The starting design is a 91-residue minibinder set against CmtR, an HTH-type transcriptional regulator from Actinomycetes.

Target sequence: MDLAILGDPTRRAIFERLARRPSSVGELAESLPITRQAVSQHLRVLRDGGLVVATAQGTRRIYRINPEGLAAIQAYFQQIWDEALTAFQKAADAAATDPGQEHRT

Starting binder: SNYKGLTKEEKRYKFLEILIELRDRQRKEPSLESLRLNFSIEPFLKEVIAIGKAKSPDEADKIFKTLVKMFEENKELFPPDIAEKLEMVLQ

The two are predicted to dock like this:
């Protein structure tokens, strides 16, 4: 899972649009201030990263959020948040129960 | 040394409280906005993890100073209300 791929603001905007509704390259390019070529390049990165999928609908390719990719990203950050808050709470609790611990003067 | 109403301990618990609020907000409203935030602040969260794993008070203080610098340089990545609260606590 390439979690850094949503760091780019334009790529993130494309991803957000697809979350609201599946779209073609043309539809995305009409709604964003970028070229069709740029949209296609961003979609390739998102697809290669597992965050979107494409299906054929007649002569058009329709992109949509990959539910498995989204769930994996959500699970990863849920774990990161829980680890961060648990670790910090333990450190804060340890400091609070050990008053007067001075190692230098 | 800044004596503006909160002890060092109280600031640490308030900091934790603010981060818990941000996490819980995201769990209540899982969204692309929460993913965007998480991607942007992942390095900050990793430094929070590092503070909790510090092996000495001196190491924890160094990492906390790094955290403060990361926040000050990247305030705009946080929701405005969260950034305001963090600014008050981390300053």
């Amino acid at each position: 899972m390439d979690l850094a791929i949503l760091g780019d603001p334009t790529r993130r905007a494309i991803f957000e649009r697809l979350a609201r509704r599946p779209s073609s390259v043309g539809e995305l390019a009409e709604s964003l201030p970028i070229t069709r070529q740029a949209v296609s390049q961003h979609l390739r990165v998102l697809r290669d990263g597992g965050l979107v999928v494409a299906t054929a609908q007649g002569t058009r390719r329709i992109y949509r959020i990959n539910p498995e990719g989204l769930a994996a990203i959500q699970a990863y950050f849920q774990q990161i948040w829980d680890e961060a808050l648990t670790a910090f709470q333990k450190a804060a609790d340890a400091a609070a129960t050990d008053p007067g611990q001075e190692h230098r003067t | 040394s800044n004596y503006k109403g909160l002890t060092k301990e109280e600031k640490r618990y308030k900091f934790l409280e603010i981060l818990i609020e941000l996490r819980d907000r995201q769990r209540k409203e899982p969204s692309l906005e929460s993913l965007r935030l998480n991607f942007s602040i992942e390095p900050f969260l990793k430094e929070v993890i590092a503070i909790g794993k510090a092996k000495s008070p001196d190491e924890a203080d160094k990492i906390f100073k790094t955290l403060v610098k990361m926040f000050e340089e990247n305030k705009e990545l946080f929701p405005p209300d969260i950034a305001e609260k963090l600014e008050m606590v981390l300053q």

The binder's first two helices form the interface. Helix 1 lies along the target's Trp81, Leu85, Phe88 and Ala92, with binder Arg23 forming a salt bridge to target Asp82. Helix 2 runs from a pocket around the target's Leu6, Ile73 and Phe77 toward its Ile80, Ala84 and Phe88.

Nothing here comes from a binding experiment: all structures and effects are predicted. Each mutant carries one or two swaps and is compared with the parent, the best design up to that point.

## Mutant 1: position 8

The swap is arginine in place of Lys8, a helix 1 residue with no lasting target contact. It is predicted to be tolerated, with no real gain. Arginine keeps the positive charge and likewise finds no steady partner. The starting design remains the parent.

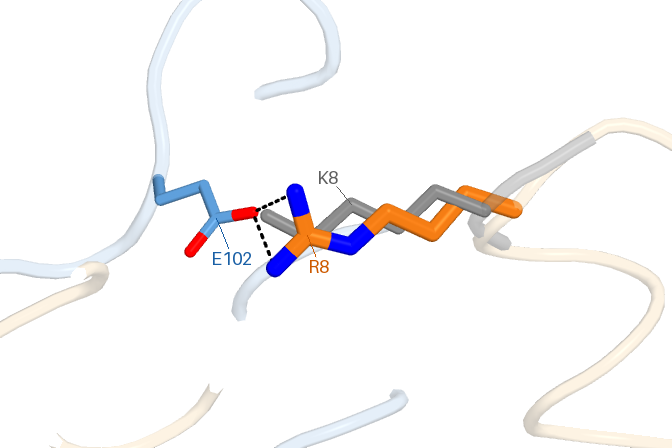
Arginine in place of binder Lys8 near target Glu102, with the old side chain gray, the new one orange and the target blue. Throughout, dashed lines are the polar contacts of just the one model drawn; the discussion ignores those that don't recur across predictions.

## Mutant 2: positions 12 and 42

This mutant has tryptophan in place of Arg12, which rests on target Phe88, and valine in place of Glu42, which lies against target Tyr76 and Phe77 and hydrogen-bonds to the tyrosine. Computed binding hardly moves, so neither is kept. Tryptophan spreads over the target's Phe88, Ala91 and Ala92, while valine retains only Phe77. A gain and a loss may cancel.

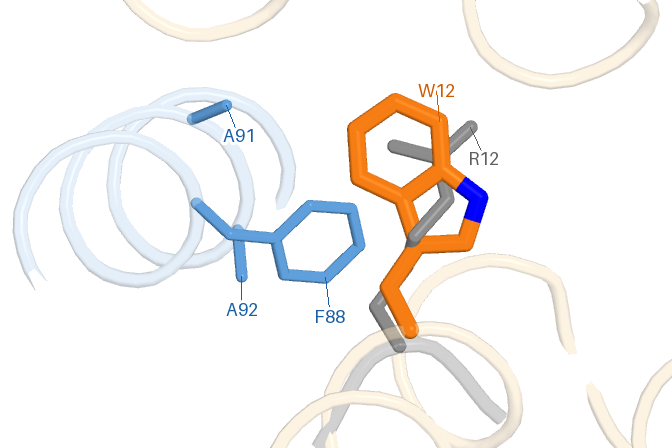
Tryptophan in place of binder Arg12, with target Phe88, Ala91 and Ala92.

## Mutant 3: position 39

Helix 2 receives leucine in place of Phe39, whose ring sits among the target's Leu6, Ile73 and Phe77. The mutant comes out ahead in the prediction and becomes the parent. Leucine lies against target Arg12 and Phe77. It is still hydrophobic, but smaller and more flexible, and may fit this pocket more easily than a rigid ring.

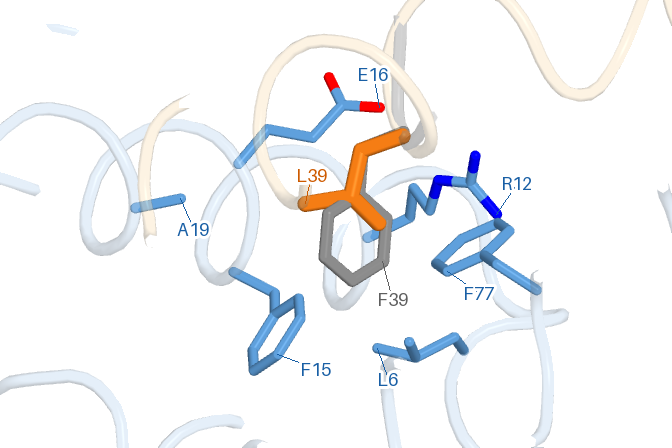
Leucine in place of binder Phe39, with target Leu6, Arg12, Phe15 and Phe77.

## Mutant 4: position 36

Next comes tyrosine in place of Arg36, whose positive charge lies near that of target Arg20. The prediction is level, and the parent stays. Tyrosine removes the like-charge pairing and leans on target Arg12 and Glu16, which suggests that any repulsion costs little.

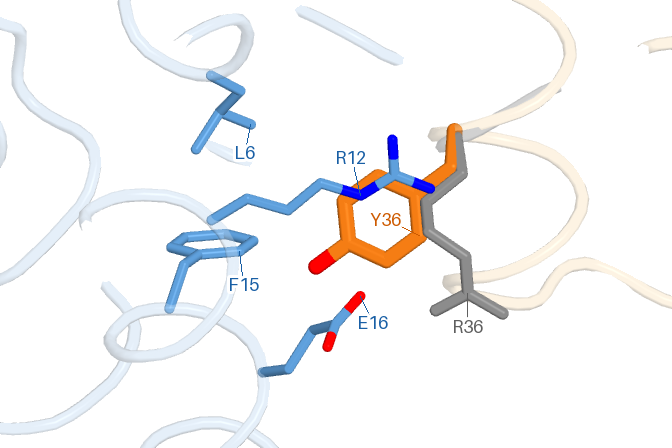
Tyrosine in place of binder Arg36, with target Arg12 and Glu16.

## Mutant 5: positions 36 and 42

Asparagine in place of Arg36, the neighbor of target Arg20, comes with phenylalanine in place of Glu42, which hydrogen-bonds to target Tyr76 and touches Phe77. By the model, binding is about as likely as before, and the pair is dropped. Asparagine only grazes target Arg12 and Glu16, while phenylalanine meets target Leu3, Phe77 and Ile80. Nonpolar contact may compensate for the missing hydrogen bond.

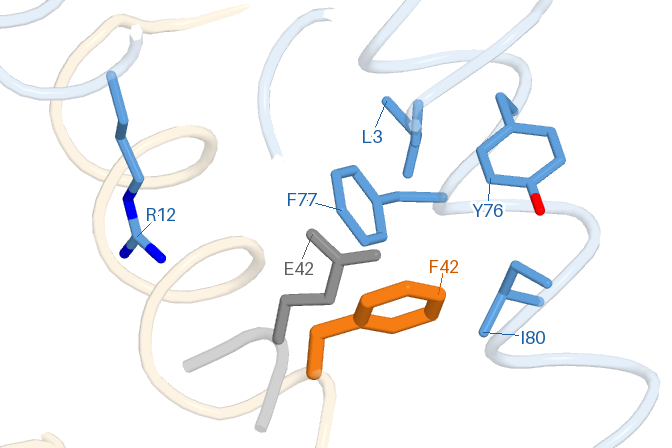
Phenylalanine in place of binder Glu42, with target Leu3, Tyr76, Phe77 and Ile80.

## Mutant 6: position 48

Here the binder has alanine in place of Val48, which touches target Ala84 and Phe88. The swap is predicted to be tolerated but is not kept. Alanine reaches only Ala84. Binder Leu67 now meets target Phe88, perhaps making up some of the difference.

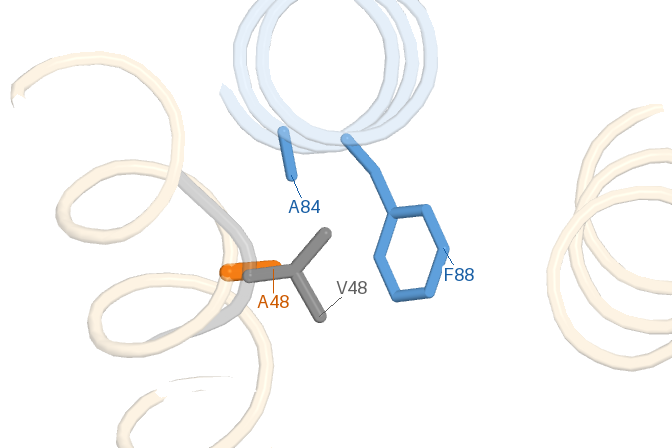
Alanine in place of binder Val48, with target Ala84 and Phe88.

## Mutant 7: position 46

This swap puts methionine in place of Lys46, which just brushes target Tyr76 and Ile80. Computed binding holds steady, as does the parent. Methionine settles against Ile80, a chemically sensible match that seems too peripheral to matter.

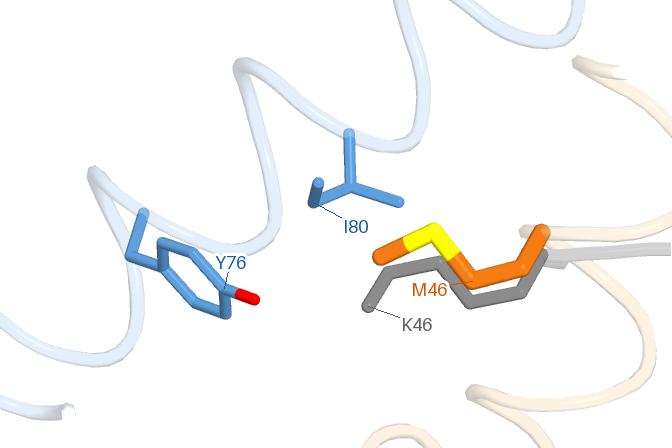
Methionine in place of binder Lys46, with target Tyr76 and Ile80.

## Mutant 8: positions 13 and 35

Glutamate in place of Tyr13 alters a residue that touches target Ala92 and hydrogen-bonds to Asp93. Phenylalanine in place of Leu35 alters one that meets target Phe15 and Leu70. The mutant draws level in the prediction and is set aside. Glutamate has no stable contact, while the new ring reaches the target's Leu6, Phe15, Ile73 and Phe77. The two effects could offset each other.

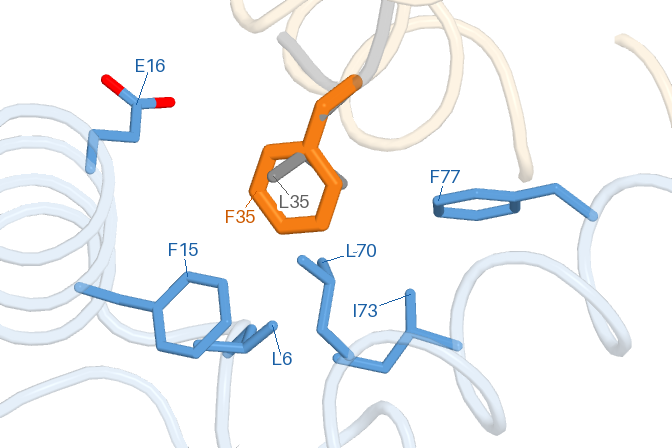
Phenylalanine in place of binder Leu35, with target Leu6, Phe15, Ile73 and Phe77.

## Mutant 9: positions 5 and 12

The swaps are leucine in place of Gly5, a loop residue clear of the target, and leucine in place of Arg12, beside target Phe88. Both together are predicted to be neutral, and the parent stands. Binder Leu5 finds no partner, while Leu12 covers target Phe88 and Ala92. Arginine, tryptophan and leucine all offer nonpolar surface, which may be all that position 12 needs.

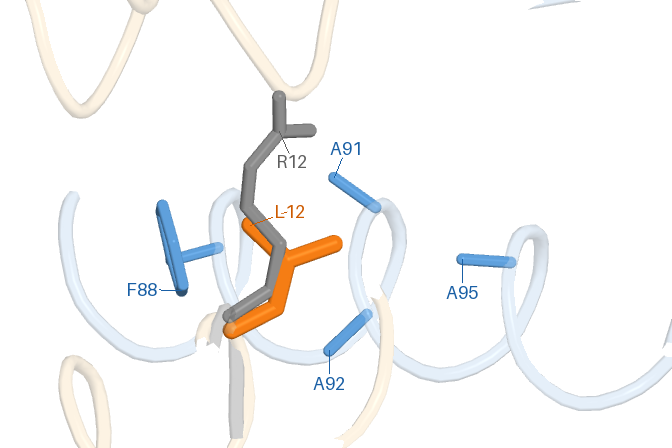
Leucine in place of binder Arg12, with target Phe88 and Ala92.

## Mutant 10: position 5

The same loop now has isoleucine in place of Gly5, which makes no steady target contact. The model sees no real difference, so glycine stays. Isoleucine also misses the target, presumably because the position is too remote.

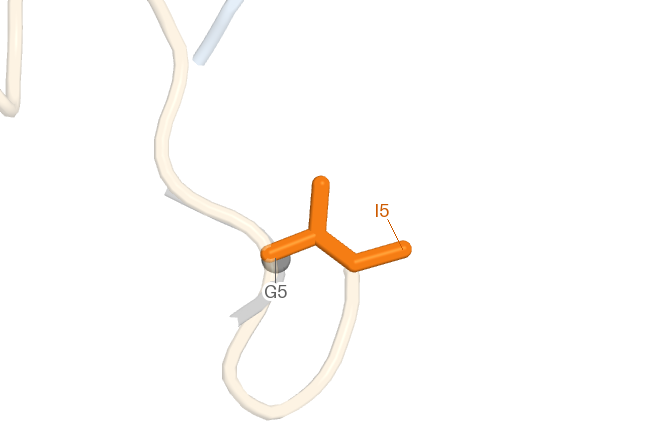
Isoleucine in place of binder Gly5, with no target residue close enough to draw.

## Mutant 11: positions 9 and 40

This mutant combines alanine in place of Glu9, which touches target Ala96, with aspartate in place of Ser40, which has no regular partner. Computed binding goes up, and both swaps pass into the new parent.

Alanine nestles against target Ala95 and Ala96, and aspartate forms a salt bridge with target Arg12. That arginine also gains a hydrogen bond to the backbone of binder Arg36, while binder Arg27 bonds to the backbone of target Gln78. A small residue plausibly suits the alanine patch, and an acid suits the arginine, but the credit cannot be divided.

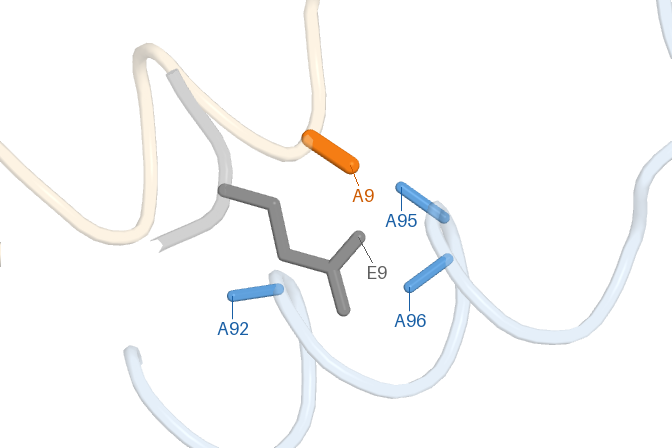
Alanine in place of binder Glu9, with target Ala92, Ala95 and Ala96.

## Mutant 12: position 19

Helix 1 takes asparagine in place of Leu19, which rests against target Leu85. The swap is predicted to be tolerated, without displacing the parent. Asparagine only skims target Trp81 and Leu85, so the leucine's contact appears dispensable by itself.

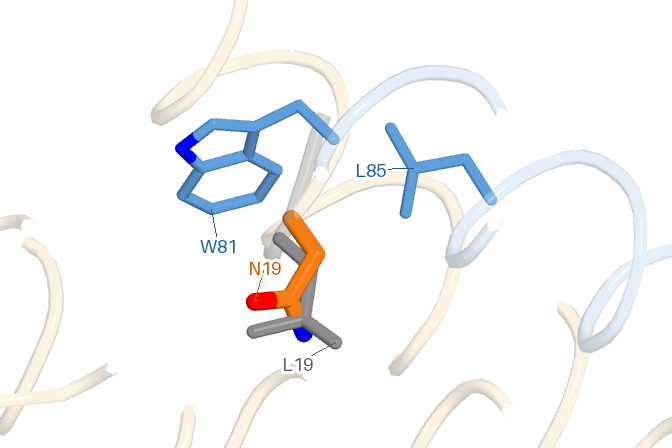
Asparagine in place of binder Leu19, with target Trp81 and Leu85.

## Mutant 13: positions 23 and 48

One swap is alanine in place of Arg23, which lies along target Trp81 and Leu85 and pairs with Asp82. The other is isoleucine in place of Val48, next to target Ala84 and Phe88. The mutant comes out far behind in the prediction and is discarded.

Alanine keeps only Trp81, isoleucine keeps valine's partners, and helix 1 contacts shift, with binder Tyr13 losing its bond to target Asp93. Losing arginine's salt bridge and long stem is a plausible cause, though crowding by isoleucine cannot be excluded.

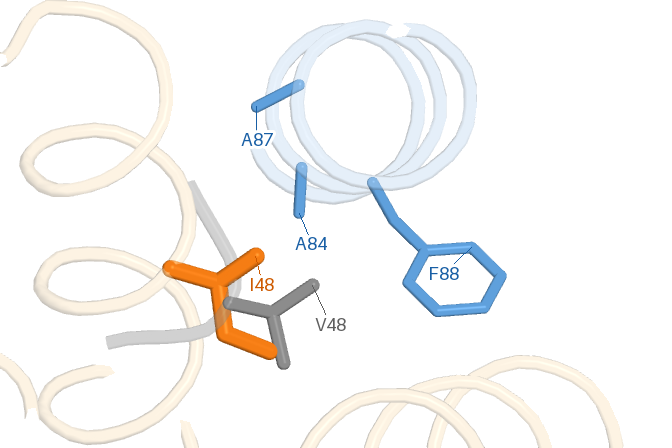
Isoleucine in place of binder Val48, with target Ala84, Ala87 and Phe88.

## Mutant 14: position 40

The lone swap is glutamate in place of Asp40, the salt-bridge partner of target Arg12. Computed binding goes down, so aspartate stays. Glutamate still makes the bridge, but the bond between that arginine and the backbone of binder Arg36 disappears. The shorter acid probably holds the arginine where it can make both interactions.

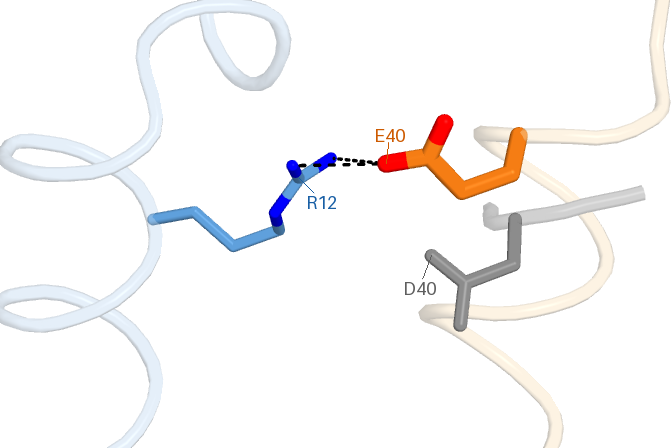
Glutamate in place of binder Asp40, with target Arg12.

## Mutant 15: positions 39 and 45

Glutamine in place of Leu39 is paired with valine in place of Leu45. In the parent, Leu39 touches the target's Leu3, Leu6, Arg12 and Phe77, and Leu45 its Ile80 and Trp81. By the model, this mutant is much less likely to bind, and it is dropped.

Glutamine bonds to the backbone of target Leu6 and keeps Phe77, but lets go of Leu3 and Arg12. The backbone bonds involving binder Arg27 and Arg36 also vanish. An amide may suit this greasy pocket poorly, although the shorter valine, despite keeping its partners, could contribute.

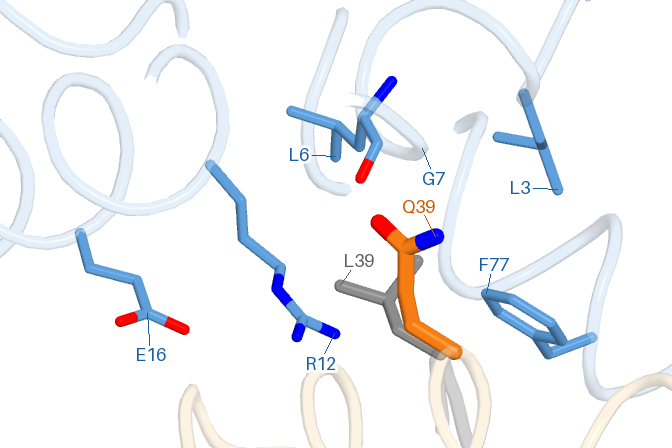
Glutamine in place of binder Leu39, with target Leu3, Leu6, Arg12 and Phe77.

## Mutant 16: positions 32 and 39

Here tryptophan in place of Leu32, which touches target Arg20, accompanies tyrosine in place of Leu39, in the pocket by target Leu6 and Phe77. The pair is predicted to be damaging and is not kept.

Tryptophan covers target Phe15, Glu16, Ala19 and Leu70. Tyrosine touches target Leu3, Leu6, Ile73 and Phe77 and bonds to the Leu3 backbone. Yet binder Arg36 loses its hold on target Arg12 and Glu16, so either bulky ring may be displacing useful interactions.

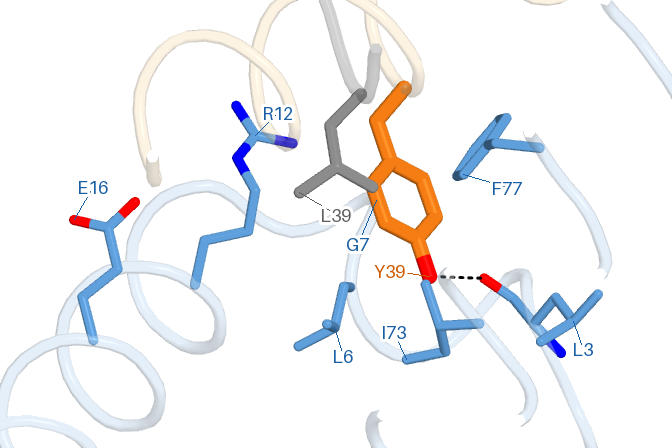
Tyrosine in place of binder Leu39, with target Leu3, Leu6, Ile73 and Phe77.

## Mutant 17: positions 26 and 39

The binder takes arginine in place of Gln26, which scarcely reaches target Trp81, and isoleucine in place of Leu39, the pocket residue. It comes out behind in the prediction, leaving the parent unchanged.

Arginine lies against Trp81. Isoleucine keeps target Leu6 and Phe77 but misses Leu3 and Arg12, and the backbone bonds involving binder Arg27 and Arg36 are lost. Branching nearer the backbone may spoil the fit, though the arginine's effect is not separated out.

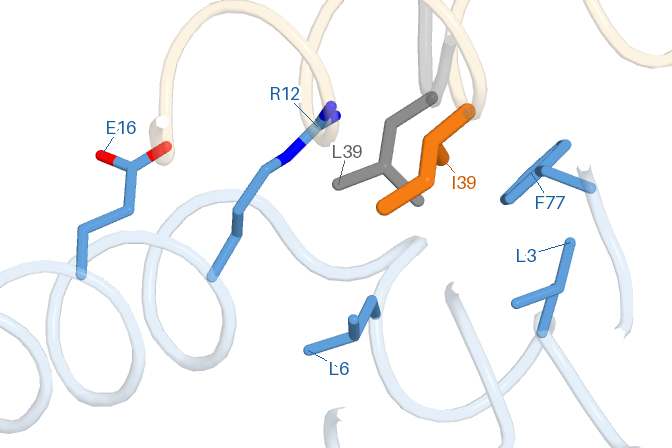
Isoleucine in place of binder Leu39, with target Leu3, Leu6, Arg12 and Phe77.

## Mutant 18: position 16

This mutant has phenylalanine in place of Leu16, which sits against target Leu85, Phe88 and Gln89. Computed binding is about the same, and leucine stays. The ring meets the same partners, suggesting room for either hydrophobic shape.

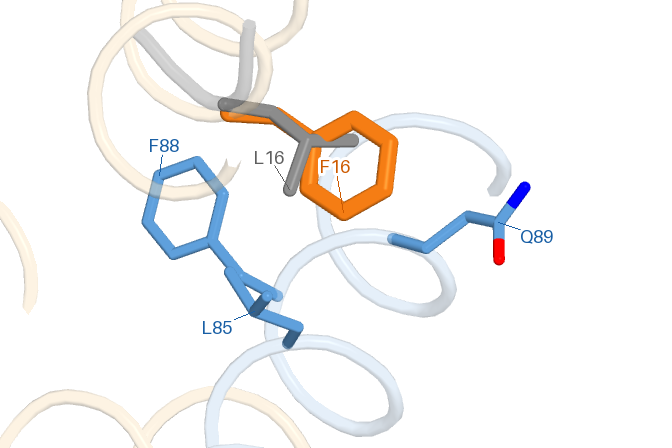
Phenylalanine in place of binder Leu16, with target Leu85, Phe88 and Gln89.

## Mutant 19: positions 20 and 39

Valine in place of Ile20, which touches target Leu85, comes with arginine in place of Leu39, beside target Leu3, Leu6, Arg12 and Phe77. The pair is predicted to be severely damaging and is discarded.

Valine still meets Leu85, but arginine retains only Leu3, and the backbone bonds involving binder Arg27 and Arg36 are again lost. A positive charge likely fits badly in a hydrophobic pocket bordered by the target's own Arg12, although valine is never tested alone.

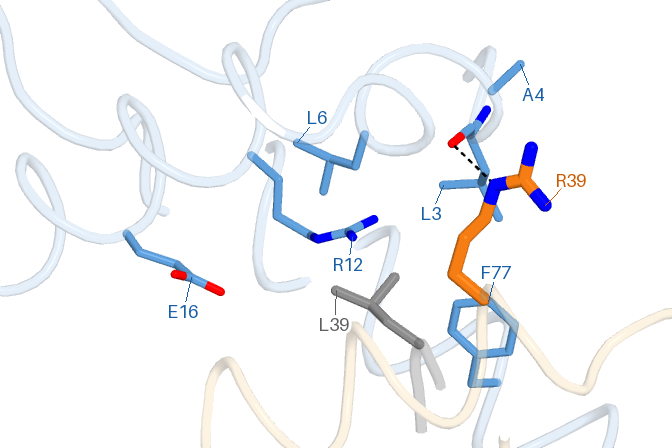
Arginine in place of binder Leu39, with target Leu3, Leu6, Arg12 and Phe77.

## The resulting design

The best design is mutant 11, carrying alanine in place of Glu9, leucine in place of Phe39 and aspartate in place of Ser40. It comes out far ahead of the start in the prediction, and its interface is modelled with confidence.

Final binder: SNYKGLTKAEKRYKFLEILIELRDRQRKEPSLESLRLNLDIEPFLKEVIAIGKAKSPDEADKIFKTLVKMFEENKELFPPDIAEKLEMVLQ

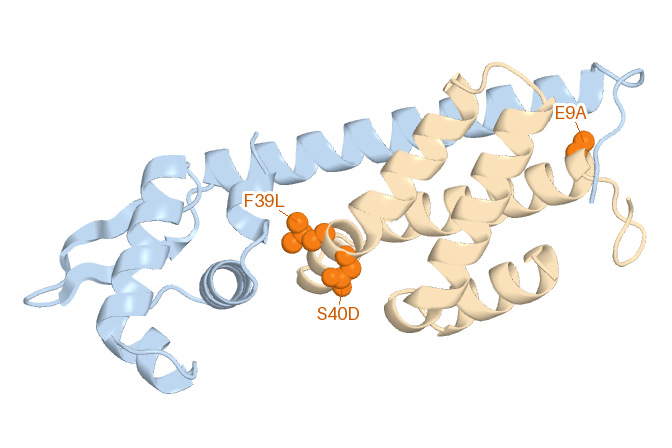
The whole final complex, with the target pale blue, the binder pale orange and the side chains that differ from the start as orange spheres.

## What this target wants

The predictions favor a largely nonpolar face along the target's helix from Phe77 to Ala96, supplied by binder residues such as Leu16, Ile20, Leu45, Val48 and Ile49. Alanine at binder position 9 fits the far end, though its benefit is not isolated. Arginine at 23 appears worth keeping, since it both covers target Trp81 and Leu85 and pairs with Asp82.

The clearest preferences are on helix 2. At binder position 39, the model favors leucine over phenylalanine for the pocket formed by target Leu3, Leu6, Arg12 and Phe77. At 40, it favors aspartate over glutamate as the partner of target Arg12, with the backbone of binder residue 36 bonding to that same arginine. Binder positions 5, 8, 12, 42 and 46 and the side chain at 36 accept the alternatives tried, but added contacts there bring no predicted gain.

The predictions argue against lengthening the acid at 40 and, less directly, against stripping the arginine from 23 or putting a polar, charged, aromatic or beta-branched side chain at 39, where mutants with glutamine or arginine fare worst.